# Fitting an antibody to a tRNA-binding domain

The surface this antibody Fv covers is mostly loops around a short helix, with exposed phenylalanines and leucines among charged residues. It belongs to the tRNA-binding domain of the phenylalanine–tRNA ligase beta subunit from Buchnera aphidicola subsp. Acyrthosiphon pisum. Every structure here, and every gain, loss or tie, is computed rather than measured.

Target: KSEFHGVVVGKIVQCTFHNESNNLKVLKVDIGKKKLLNIICGASNCRNGIKVAVATVGATLPKNITINKKILKGAWSEGMLCSFFELGLFLNDNKIIEFPKETLVGINVY

Starting antibody: VH: EVQLVQSGAEVKKPGASVKVSCKASGYTFTSYGIHWVRQAPGQGLEWIGGIRTSDGETIYRRKFQGRVTMTADTSTSTVYMELSSLRSEDTAVYYCARGDTTESTYWGQGTLVTVSS VL: DVQVTQSPSSLSASVGDRVTITCRSSQSSNAIIGMLLLSWYLHKPGKAPQLLIYEASKRASGVPDRFSGSGSGTDFTLTISSLQPEDFATYYCMQLLIQQGTFGQGTKVEIK

Folding the sequences together gives this model.
Amino acid sequence: KSEFHGVVVGKIVQCTFHNESNNLKVLKVDIGKKKLLNIICGASNCRNGIKVAVATVGATLPKNITINKKILKGAWSEGMLCSFFELGLFLNDNKIIEFPKETLVGINVY
Amino acid sequence: EVQLVQSGAEVKKPGASVKVSCKASGYTFTSYGIHWVRQAPGQGLEWIGGIRTSDGETIYRRKFQGRVTMTADTSTSTVYMELSSLRSEDTAVYYCARGDTTESTYWGQGTLVTVSS
Amino acid sequence: DVQVTQSPSSLSASVGDRVTITCRSSQSSNAIIGMLLLSWYLHKPGKAPQLLIYEASKRASGVPDRFSGSGSGTDFTLTISSLQPEDFATYYCMQLLIQQGTFGQGTKVEIK
Repeated sequence: KSEFHGVVVGKIVQCTFHNESNNLKVLKVDIGKKKLLNIICGASNCRNGIKVAVATVGATLPKNITINKKILKGAWSEGMLCSFFELGLFLNDNKIIEFPKETLVGINVY
Repeated sequence: EVQLVQSGAEVKKPGASVKVSCKASGYTFTSYGIHWVRQAPGQGLEWIGGIRTSDGETIYRRKFQGRVTMTADTSTSTVYMELSSLRSEDTAVYYCARGDTTESTYWGQGTLVTVSS
Repeated sequence: DVQVTQSPSSLSASVGDRVTITCRSSQSSNAIIGMLLLSWYLHKPGKAPQLLIYEASKRASGVPDRFSGSGSGTDFTLTISSLQPEDFATYYCMQLLIQQGTFGQGTKVEIK
């Protein structure tokens, strides 16, 4: 039985540093919908052009975590980019998942 | 240099428990998880479970649920695996491995646990 | 639990032969995440397992080009293009999935 839902493949199409933090980045993320998602991410490998696992608003992750739209250091975040760790694996916390370049945007990760 | 050094061989009777240690060095301990894997004589590799060293969260293979406990001590950079209610089929070499399945794997040297009456 | 089945369980080969080992996962979910968590190991008696391939197709550091991995979905392949004397060992695929990990039963590669 899966312990997460609402996680899709997205593409980071814009990545800029956060005004109030050198360690956070403000992203525009394409998940195959008309509107891009604004997402705040602190992962070391977060950069423009990569395919990522996006937990959208309303997604549920292991340990009954539900993703909500929220303000992080003065900027809105409309989801979370997942590491294997957030999906229930015990890999390191500092790297988000990167899918192969040809992976279709918008498909379910699980 | 990344190293995982395990405690020495153990001989146990059926029904006892064993606690194997795995001391990590050469990297930031809380940045990687630790897997435990065993190999019984004449058998293949068997995944037991893993632990997230940053917060102690564990995942155990269903077969071992209720008999295995994994803990991490960040002050000594050491992970422990305790297996209780030992049976003769638990005789195996037990390995710890750093939980990096994406690029490289570092393994301990193995700990032979023998369960015999 | 998810099962991972290797084929063959053993094979005999000569130095220079091309060897192919397959691994099939019983997992029926989205193949994309399973591929990222599929790895191949070499294991010799008395030594710790050695990672060869991770993310289904990427060679680990220091692993010779004769080793390659491929596959997606539920079916994965390890290929040794020209077998060398040091390659006689048992090979395992391993899939780390949400809430569990599992090894295949192993494929022993023996000298003919």

H: and L: mark the antibody's heavy and light chains, each numbered sequentially; target residues have no prefix. Each candidate is built on and compared with the template, the best design so far.

## CDR-L3 and its neighbours

Q: L:Leu37 touches Phe84 and Leu89, L:Leu96 touches Phe90, and L:Gln99 touches Glu3. What does L:Leu37→Gly/L:Leu96→Ala/L:Gln99→Tyr do?

A: The modelled interface improves, and this becomes the template. The tyrosine lies against Pro62, Lys63, Phe85 and Gly88, hydrogen-bonding to the backbone of the last two. The alanine meets Leu89 and Phe90, while the glycine grazes Leu89. Trimming both leucines may let the target's loop settle closer.

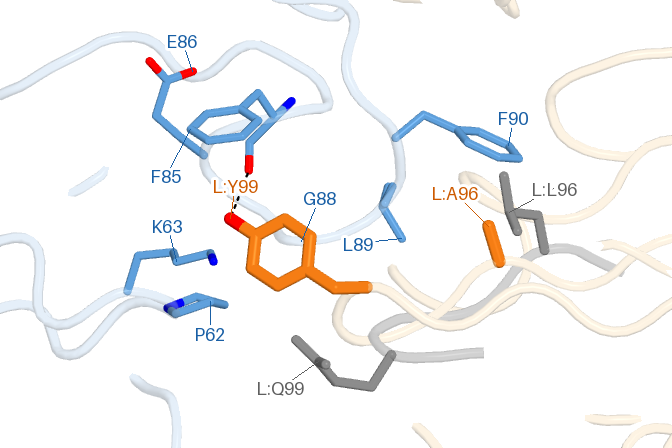
L:Gln99→Tyr and L:Leu96→Ala near Phe85 and Phe90, with old side chains gray, new ones orange and target residues blue. The close-ups each come from a single predicted structure, whose polar contacts are dashed; only those that persist from model to model count as bonds in the text.

Q: H:His35 contacts Leu91, and H:Arg52 contacts Phe85 and salt-bridges Asp93. What if they change along with that tyrosine, in H:His35→Val/H:Arg52→Leu/L:Tyr99→Ile?

A: Predicted binding is greatly reduced. No reliable bound arrangement emerges, leaving no contacts to interpret.

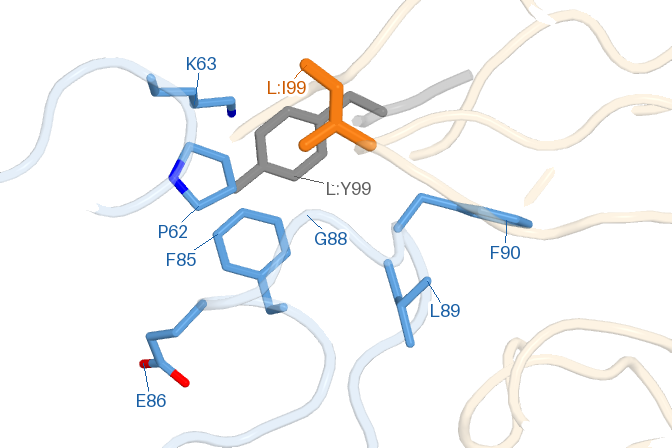
L:Tyr99→Ile with Pro62, Lys63 and Phe85.

## Around CDR-L1 and the target's C-terminus

Q: L:Ile33 touches Leu87, Leu89, Val109 and Tyr110; L:Leu36 touches Phe84, Leu89, Ile97 and Phe99; L:Met94 has no stable partner. How does L:Ile33→Leu/L:Leu36→Ile/L:Met94→Trp fare?

A: Predicted binding is essentially unchanged. The tryptophan reaches Phe90, perhaps offsetting lost contacts with Leu87 and Ile97 and a lost backbone bond to Val109.

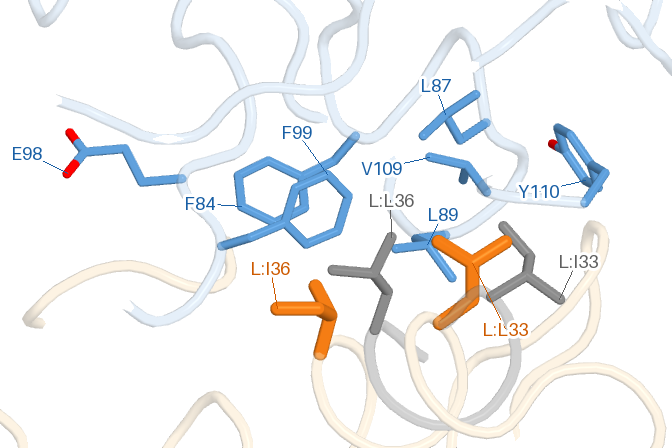
L:Leu36→Ile and L:Ile33→Leu among Leu89, Phe99 and Val109.

Q: H:Gly33 grazes Leu91, while L:Asn30 bonds to Asn108's backbone and touches Val109 and Tyr110. What about H:Gly33→Ile/L:Asn30→His/L:Ile33→Leu?

A: Predicted affinity is lower. The antibody shifts, with the histidine reaching Ser2 and Phe4, and H:Ile33 meeting Phe85 and Leu91 through Asp93. Added bulk may force a less favorable seating.

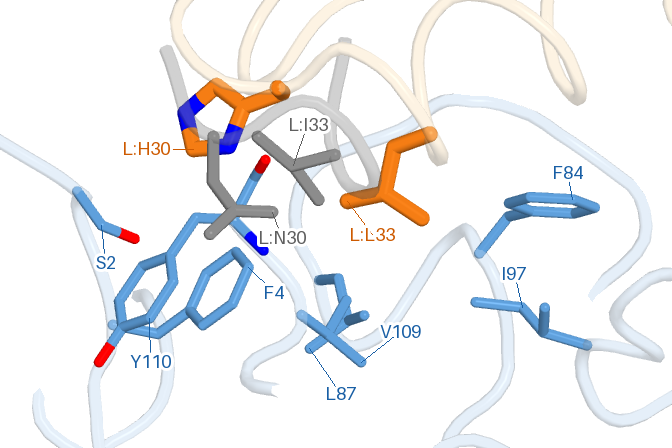
L:Ile33→Leu and L:Asn30→His near Phe4, Val109 and Tyr110.

Q: Neither H:Asp55 nor L:Gly34 holds a steady contact, whereas L:Asn30 lies along the C-terminus. What follows from H:Asp55→Tyr/L:Asn30→Ser/L:Gly34→Ala?

A: Predicted affinity is slightly higher, and all three edits enter the template. Only the serine engages the target, hydrogen-bonding to the backbone of Asn108, Val109 and Tyr110. A small polar residue plausibly fits well against this exposed main chain.

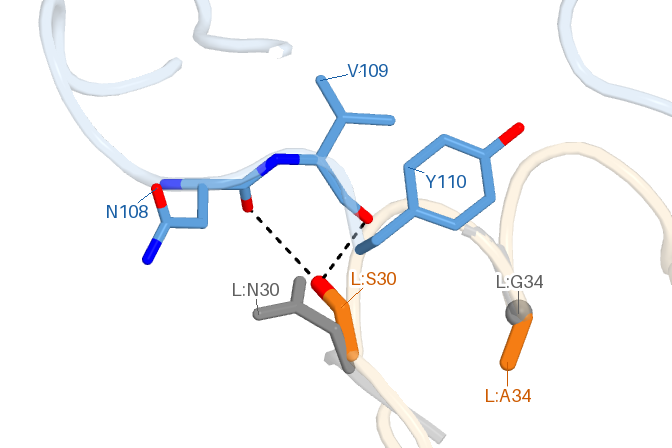
L:Asn30→Ser and L:Gly34→Ala with Asn108, Val109 and Tyr110.

## Around the Gly88–Lys95 loop

Q: L:Ile98 rests on Phe4 and shares a backbone bond with Gly88, and H:Gly33 skims Leu91. Does H:Gly33→Ile/L:Ile98→Asn matter?

A: The modelled interface holds about level. The asparagine keeps the backbone bond but loses Phe4; new H:Ile33 contacts with Phe85 and Asn92 may compensate.

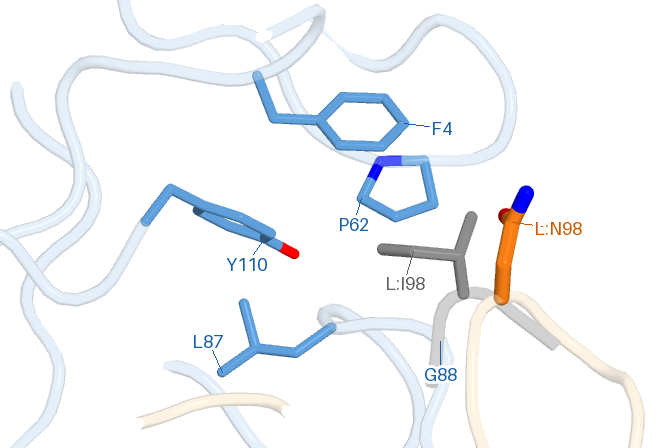
L:Ile98→Asn near Phe4 and Gly88.

Q: H:Arg52 touches Phe85 and Leu91 and pairs with Asp93, H:Thr102 brushes Asn92, and H:Ser104 lacks a partner. What does H:Arg52→His/H:Thr102→Asp/H:Ser104→Arg bring?

A: It is predicted to impair binding. The histidine hydrogen-bonds to Asp93 and the aspartate pairs with Lys95, but lost heavy-chain packing on Leu91 may outweigh these polar contacts.

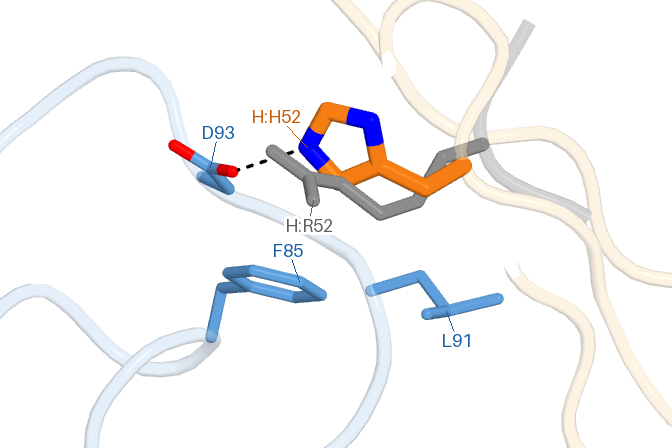
H:Arg52→His beside Phe85, Leu91 and Asp93.

Q: L:Ile32 sits against Phe99, Ile107 and Val109, while H:Gly33 and H:Ile51 hardly reach Leu91. How does H:Gly33→Met/H:Ile51→Ser/L:Ile32→Ala compare?

A: The modelled interface deteriorates. The methionine finds Phe85, but Leu91 loses packing and the alanine only skims Phe99 and Val109. It is probably too short to cover that hydrophobic patch.

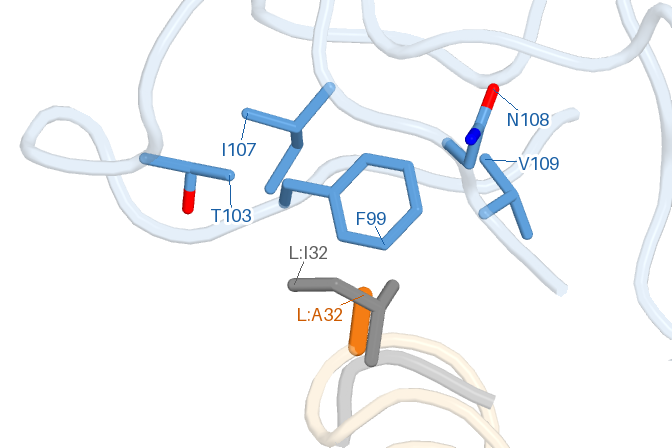
L:Ile32→Ala facing Phe99, Ile107 and Val109.

Q: H:Glu57 brushes Phe85, H:Arg52 pairs with Asp93, and L:Leu36's contacts include Ile97. What happens with H:Arg52→Gln/H:Glu57→Phe/L:Leu36→Ile?

A: This is expected to be a weaker binder. Both new heavy-chain residues meet Phe85 and Phe90, and the glutamine hydrogen-bonds to Asp93. Contacts with Leu87, Leu91 and Ile97 disappear, which may cost more.

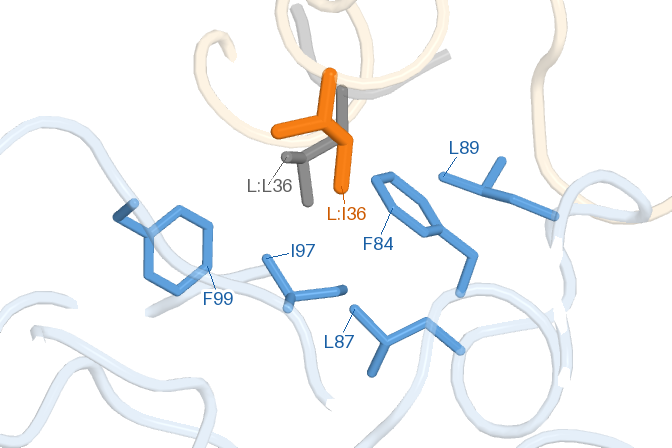
L:Leu36→Ile among Phe84, Leu89, Ile97 and Phe99.

Q: H:Gly33 and H:Asp100 make only glancing contact, with Leu91 and Asn92 respectively. What about H:Gly33→Ile/H:Asp100→Glu?

A: Predicted binding is reduced. The isoleucine contacts Leu91 and Asn92. The glutamate gains a backbone bond to Asp93 but brings their negative charges close, so repulsion is a likely contributor.

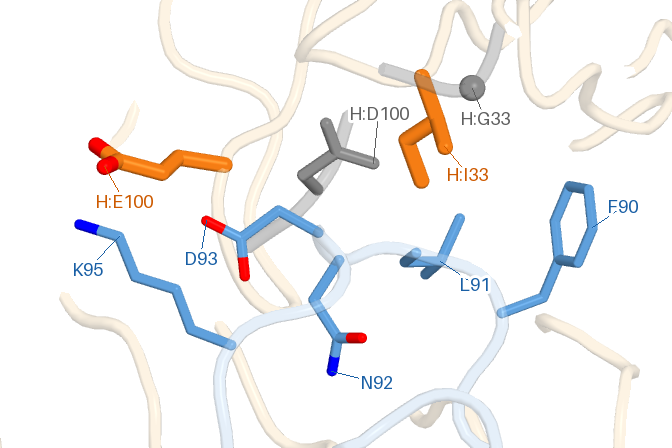
H:Asp100→Glu and H:Gly33→Ile along Leu91, Asn92 and Asp93.

## CDR-L2 and the surrounding loops

Q: L:Glu55 lies on Phe84, and H:Arg52 engages Phe85, Leu91 and Asp93. What does H:Arg52→Phe/L:Glu55→Met do?

A: It is predicted to improve binding and becomes the template. The methionine covers Phe84 and Ile97, while the phenylalanine merely grazes Leu91, giving up the Asp93 salt bridge. Elsewhere, H:Glu103 pairs with Lys95, H:Glu57 meets Lys63 and L:Met35 meets Phe99. Replacing a charge with a flexible nonpolar chain likely suits the greasy surface at Phe84.

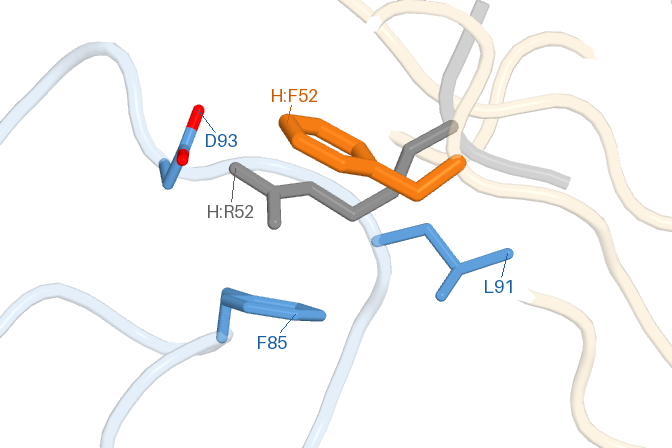
H:Arg52→Phe with Phe85, Leu91 and Asp93.

Q: L:Ser29 has no steady partner, L:Leu36 touches Leu89, Ile97 and Phe99, and L:Tyr99 spans Pro62, Lys63, Phe85 and Gly88. How does L:Ser29→His/L:Leu36→Tyr/L:Tyr99→Glu fare?

A: Predicted affinity is far lower. L:Tyr36 leaves Leu89 and Ile97 for Pro100 and Thr103, suggesting it is too large for the leucine's niche. The glutamate trades aromatic packing for a salt bridge to Lys63.

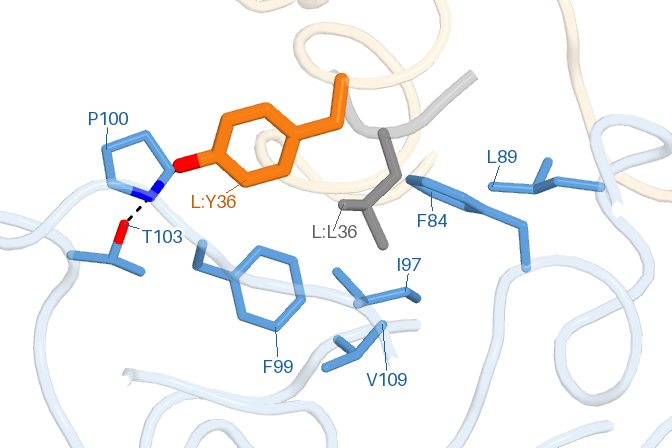
L:Leu36→Tyr near Ile97, Phe99, Pro100 and Thr103.

Q: H:Ile34 skims Leu91, L:Met55 covers Phe84 and Ile97, and L:Ile98 engages Phe4 and Gly88. What comes of H:Ile34→Met/L:Met55→Glu/L:Ile98→Asn?

A: The modelled interface deteriorates. The asparagine keeps both partners, but the glutamate loses Ile97 and the Lys95 bridge goes too. Since L:Asn98 appears in an earlier tie, the restored charge is the likelier cause.

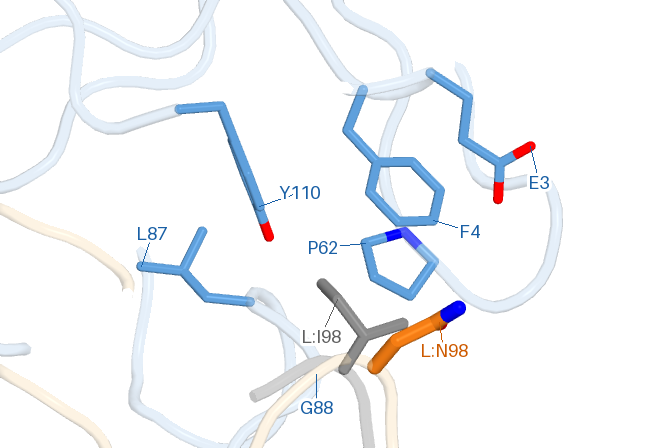
L:Ile98→Asn beside Phe4, Leu87 and Gly88.

## The lysines and their neighbours

Q: H:Glu103 pairs with Lys95, and L:Lys58 bonds to Glu98's backbone. What is the effect of H:Glu103→Asp/L:Lys58→Asn?

A: Predicted binding is about the same. Both shorter side chains lose their partners, while CDR-L1 gains hydrogen bonds to Lys1 and Asn108. The lost links may be worth little, since water competes for such groups.

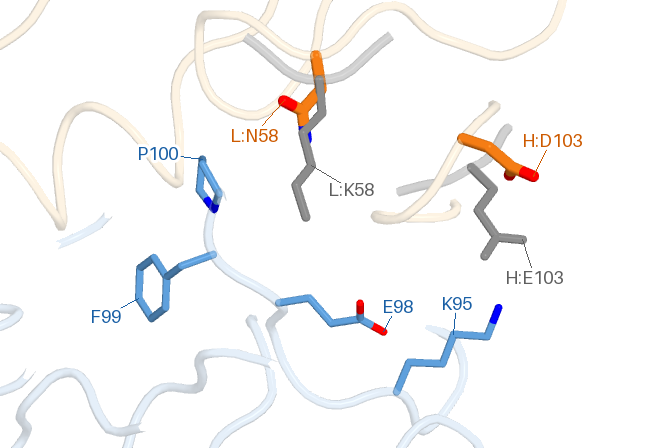
L:Lys58→Asn and H:Glu103→Asp near Lys95 and Glu98.

Q: H:Ser31 brushes Asn92 through Asn94, and L:Tyr99 lies across Pro62, Lys63 and Phe85. Where does H:Ser31→Thr/L:Tyr99→Glu land?

A: Predicted affinity hardly moves. The threonine touches Asn94, and the glutamate keeps only the Gly88 backbone bond. New heavy-chain hydrogen bonds to Phe90 and Asn92 may compensate, though the contacts do not clearly explain the tie.

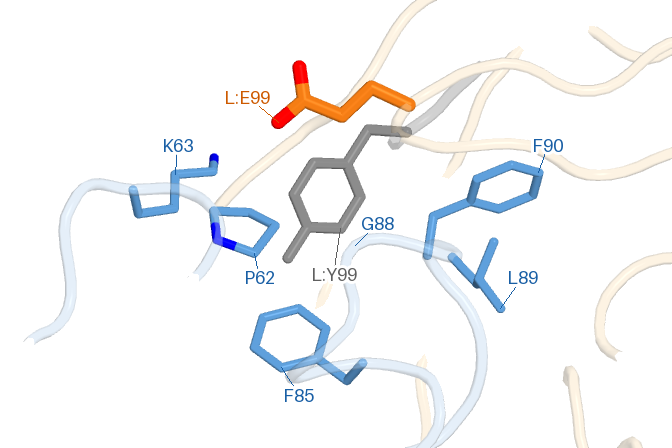
L:Tyr99→Glu with Lys63, Phe85 and Gly88.

Q: With H:Ile34 just reaching Leu91 and L:Lys58 bonded to Glu98, what does H:Ile34→Leu/L:Lys58→Tyr change?

A: Predicted binding is effectively unchanged. The leucine grazes Phe90, and the tyrosine keeps the Glu98 bond and adds Pro100. Losing the Lys95 bridge and some L:Tyr99 packing may cancel any gain.

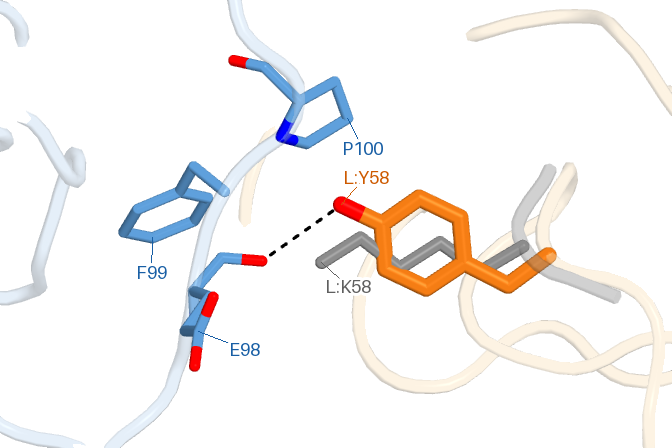
L:Lys58→Tyr beside Glu98, Phe99 and Pro100.

Q: H:Glu103 bridges to Lys95, and L:Met55 rests on Phe84 and Ile97. What about H:Glu103→Ser/L:Met55→Glu?

A: A much weaker binder is expected. The serine has no stable contact, and the glutamate retains only Phe84. Because other candidates lose the Lys95 bridge without penalty, exchanging methionine for a charge probably matters most.

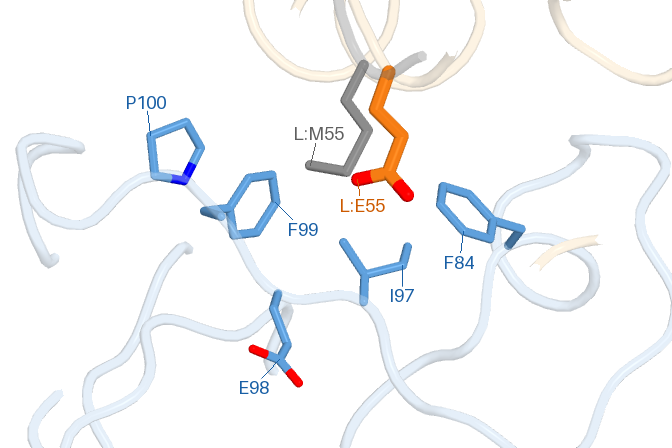
L:Met55→Glu facing Phe84 and Ile97.

Q: H:Thr101 skims Phe84 and Phe90, H:Glu103 pairs with Lys95, and L:Ile33 adds a Val109 backbone bond to its packing. How does H:Thr101→Trp/H:Glu103→Tyr/L:Ile33→Leu fare?

A: The modelled interface deteriorates sharply. The tryptophan meets Phe84 and Lys95, the tyrosine brushes Phe90, and both the bridge and the backbone bond vanish. Each loss is tolerated elsewhere, so the two large rings may be crowding CDR-H3.

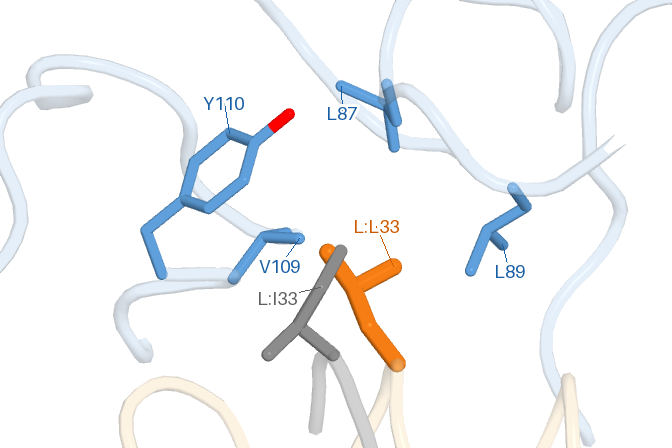
L:Ile33→Leu among Leu87, Leu89, Val109 and Tyr110.

## What this surface asks of a binder

The best design carries H:Arg52→Phe/H:Asp55→Tyr and L:Asn30→Ser/L:Gly34→Ala/L:Leu37→Gly/L:Glu55→Met/L:Leu96→Ala/L:Gln99→Tyr. Its predicted binding is greatly improved over the start, with moderate confidence in the modelled interface.

Final antibody: VH: EVQLVQSGAEVKKPGASVKVSCKASGYTFTSYGIHWVRQAPGQGLEWIGGIFTSYGETIYRRKFQGRVTMTADTSTSTVYMELSSLRSEDTAVYYCARGDTTESTYWGQGTLVTVSS VL: DVQVTQSPSSLSASVGDRVTITCRSSQSSSAIIAMLGLSWYLHKPGKAPQLLIYMASKRASGVPDRFSGSGSGTDFTLTISSLQPEDFATYYCMQALIYQGTFGQGTKVEIK

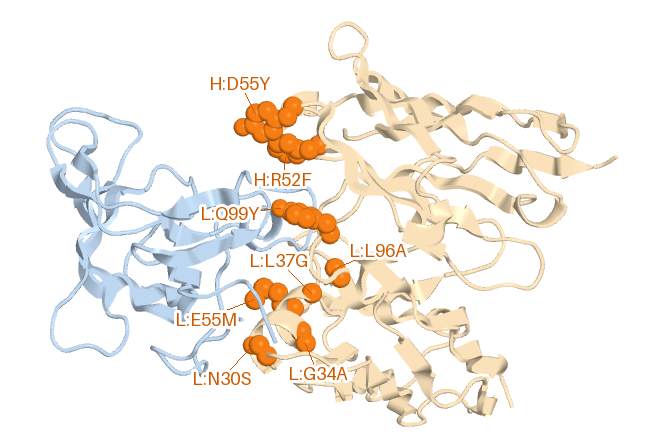
The final complex, with the target pale blue, the antibody pale orange and side chains that differ from the start as orange spheres.

Because the edits come in groups, individual preferences are inferences. The predictions favor a largely hydrophobic light-chain grip: L:Ile32, L:Ile33 and L:Leu36 over Leu89, Phe99 and Val109, and especially nonpolar L:Met55 on Phe84 and Ile97. They also favor small residues nearby, with L:Ser30 bonding to the C-terminal backbone and L:Gly37 and L:Ala96 leaving room for Leu89 and Phe90. CDR-L3 holds Gly88 through its backbone; L:Tyr99 adds packing, although glutamate can be tolerated there.

The salt bridges to Asp93 and Lys95 appear dispensable. The predictions argue against a negative charge at L:55 or close to Asp93, a shortened side chain at L:32, and large rings at L:36 or at H:101 and H:103 together.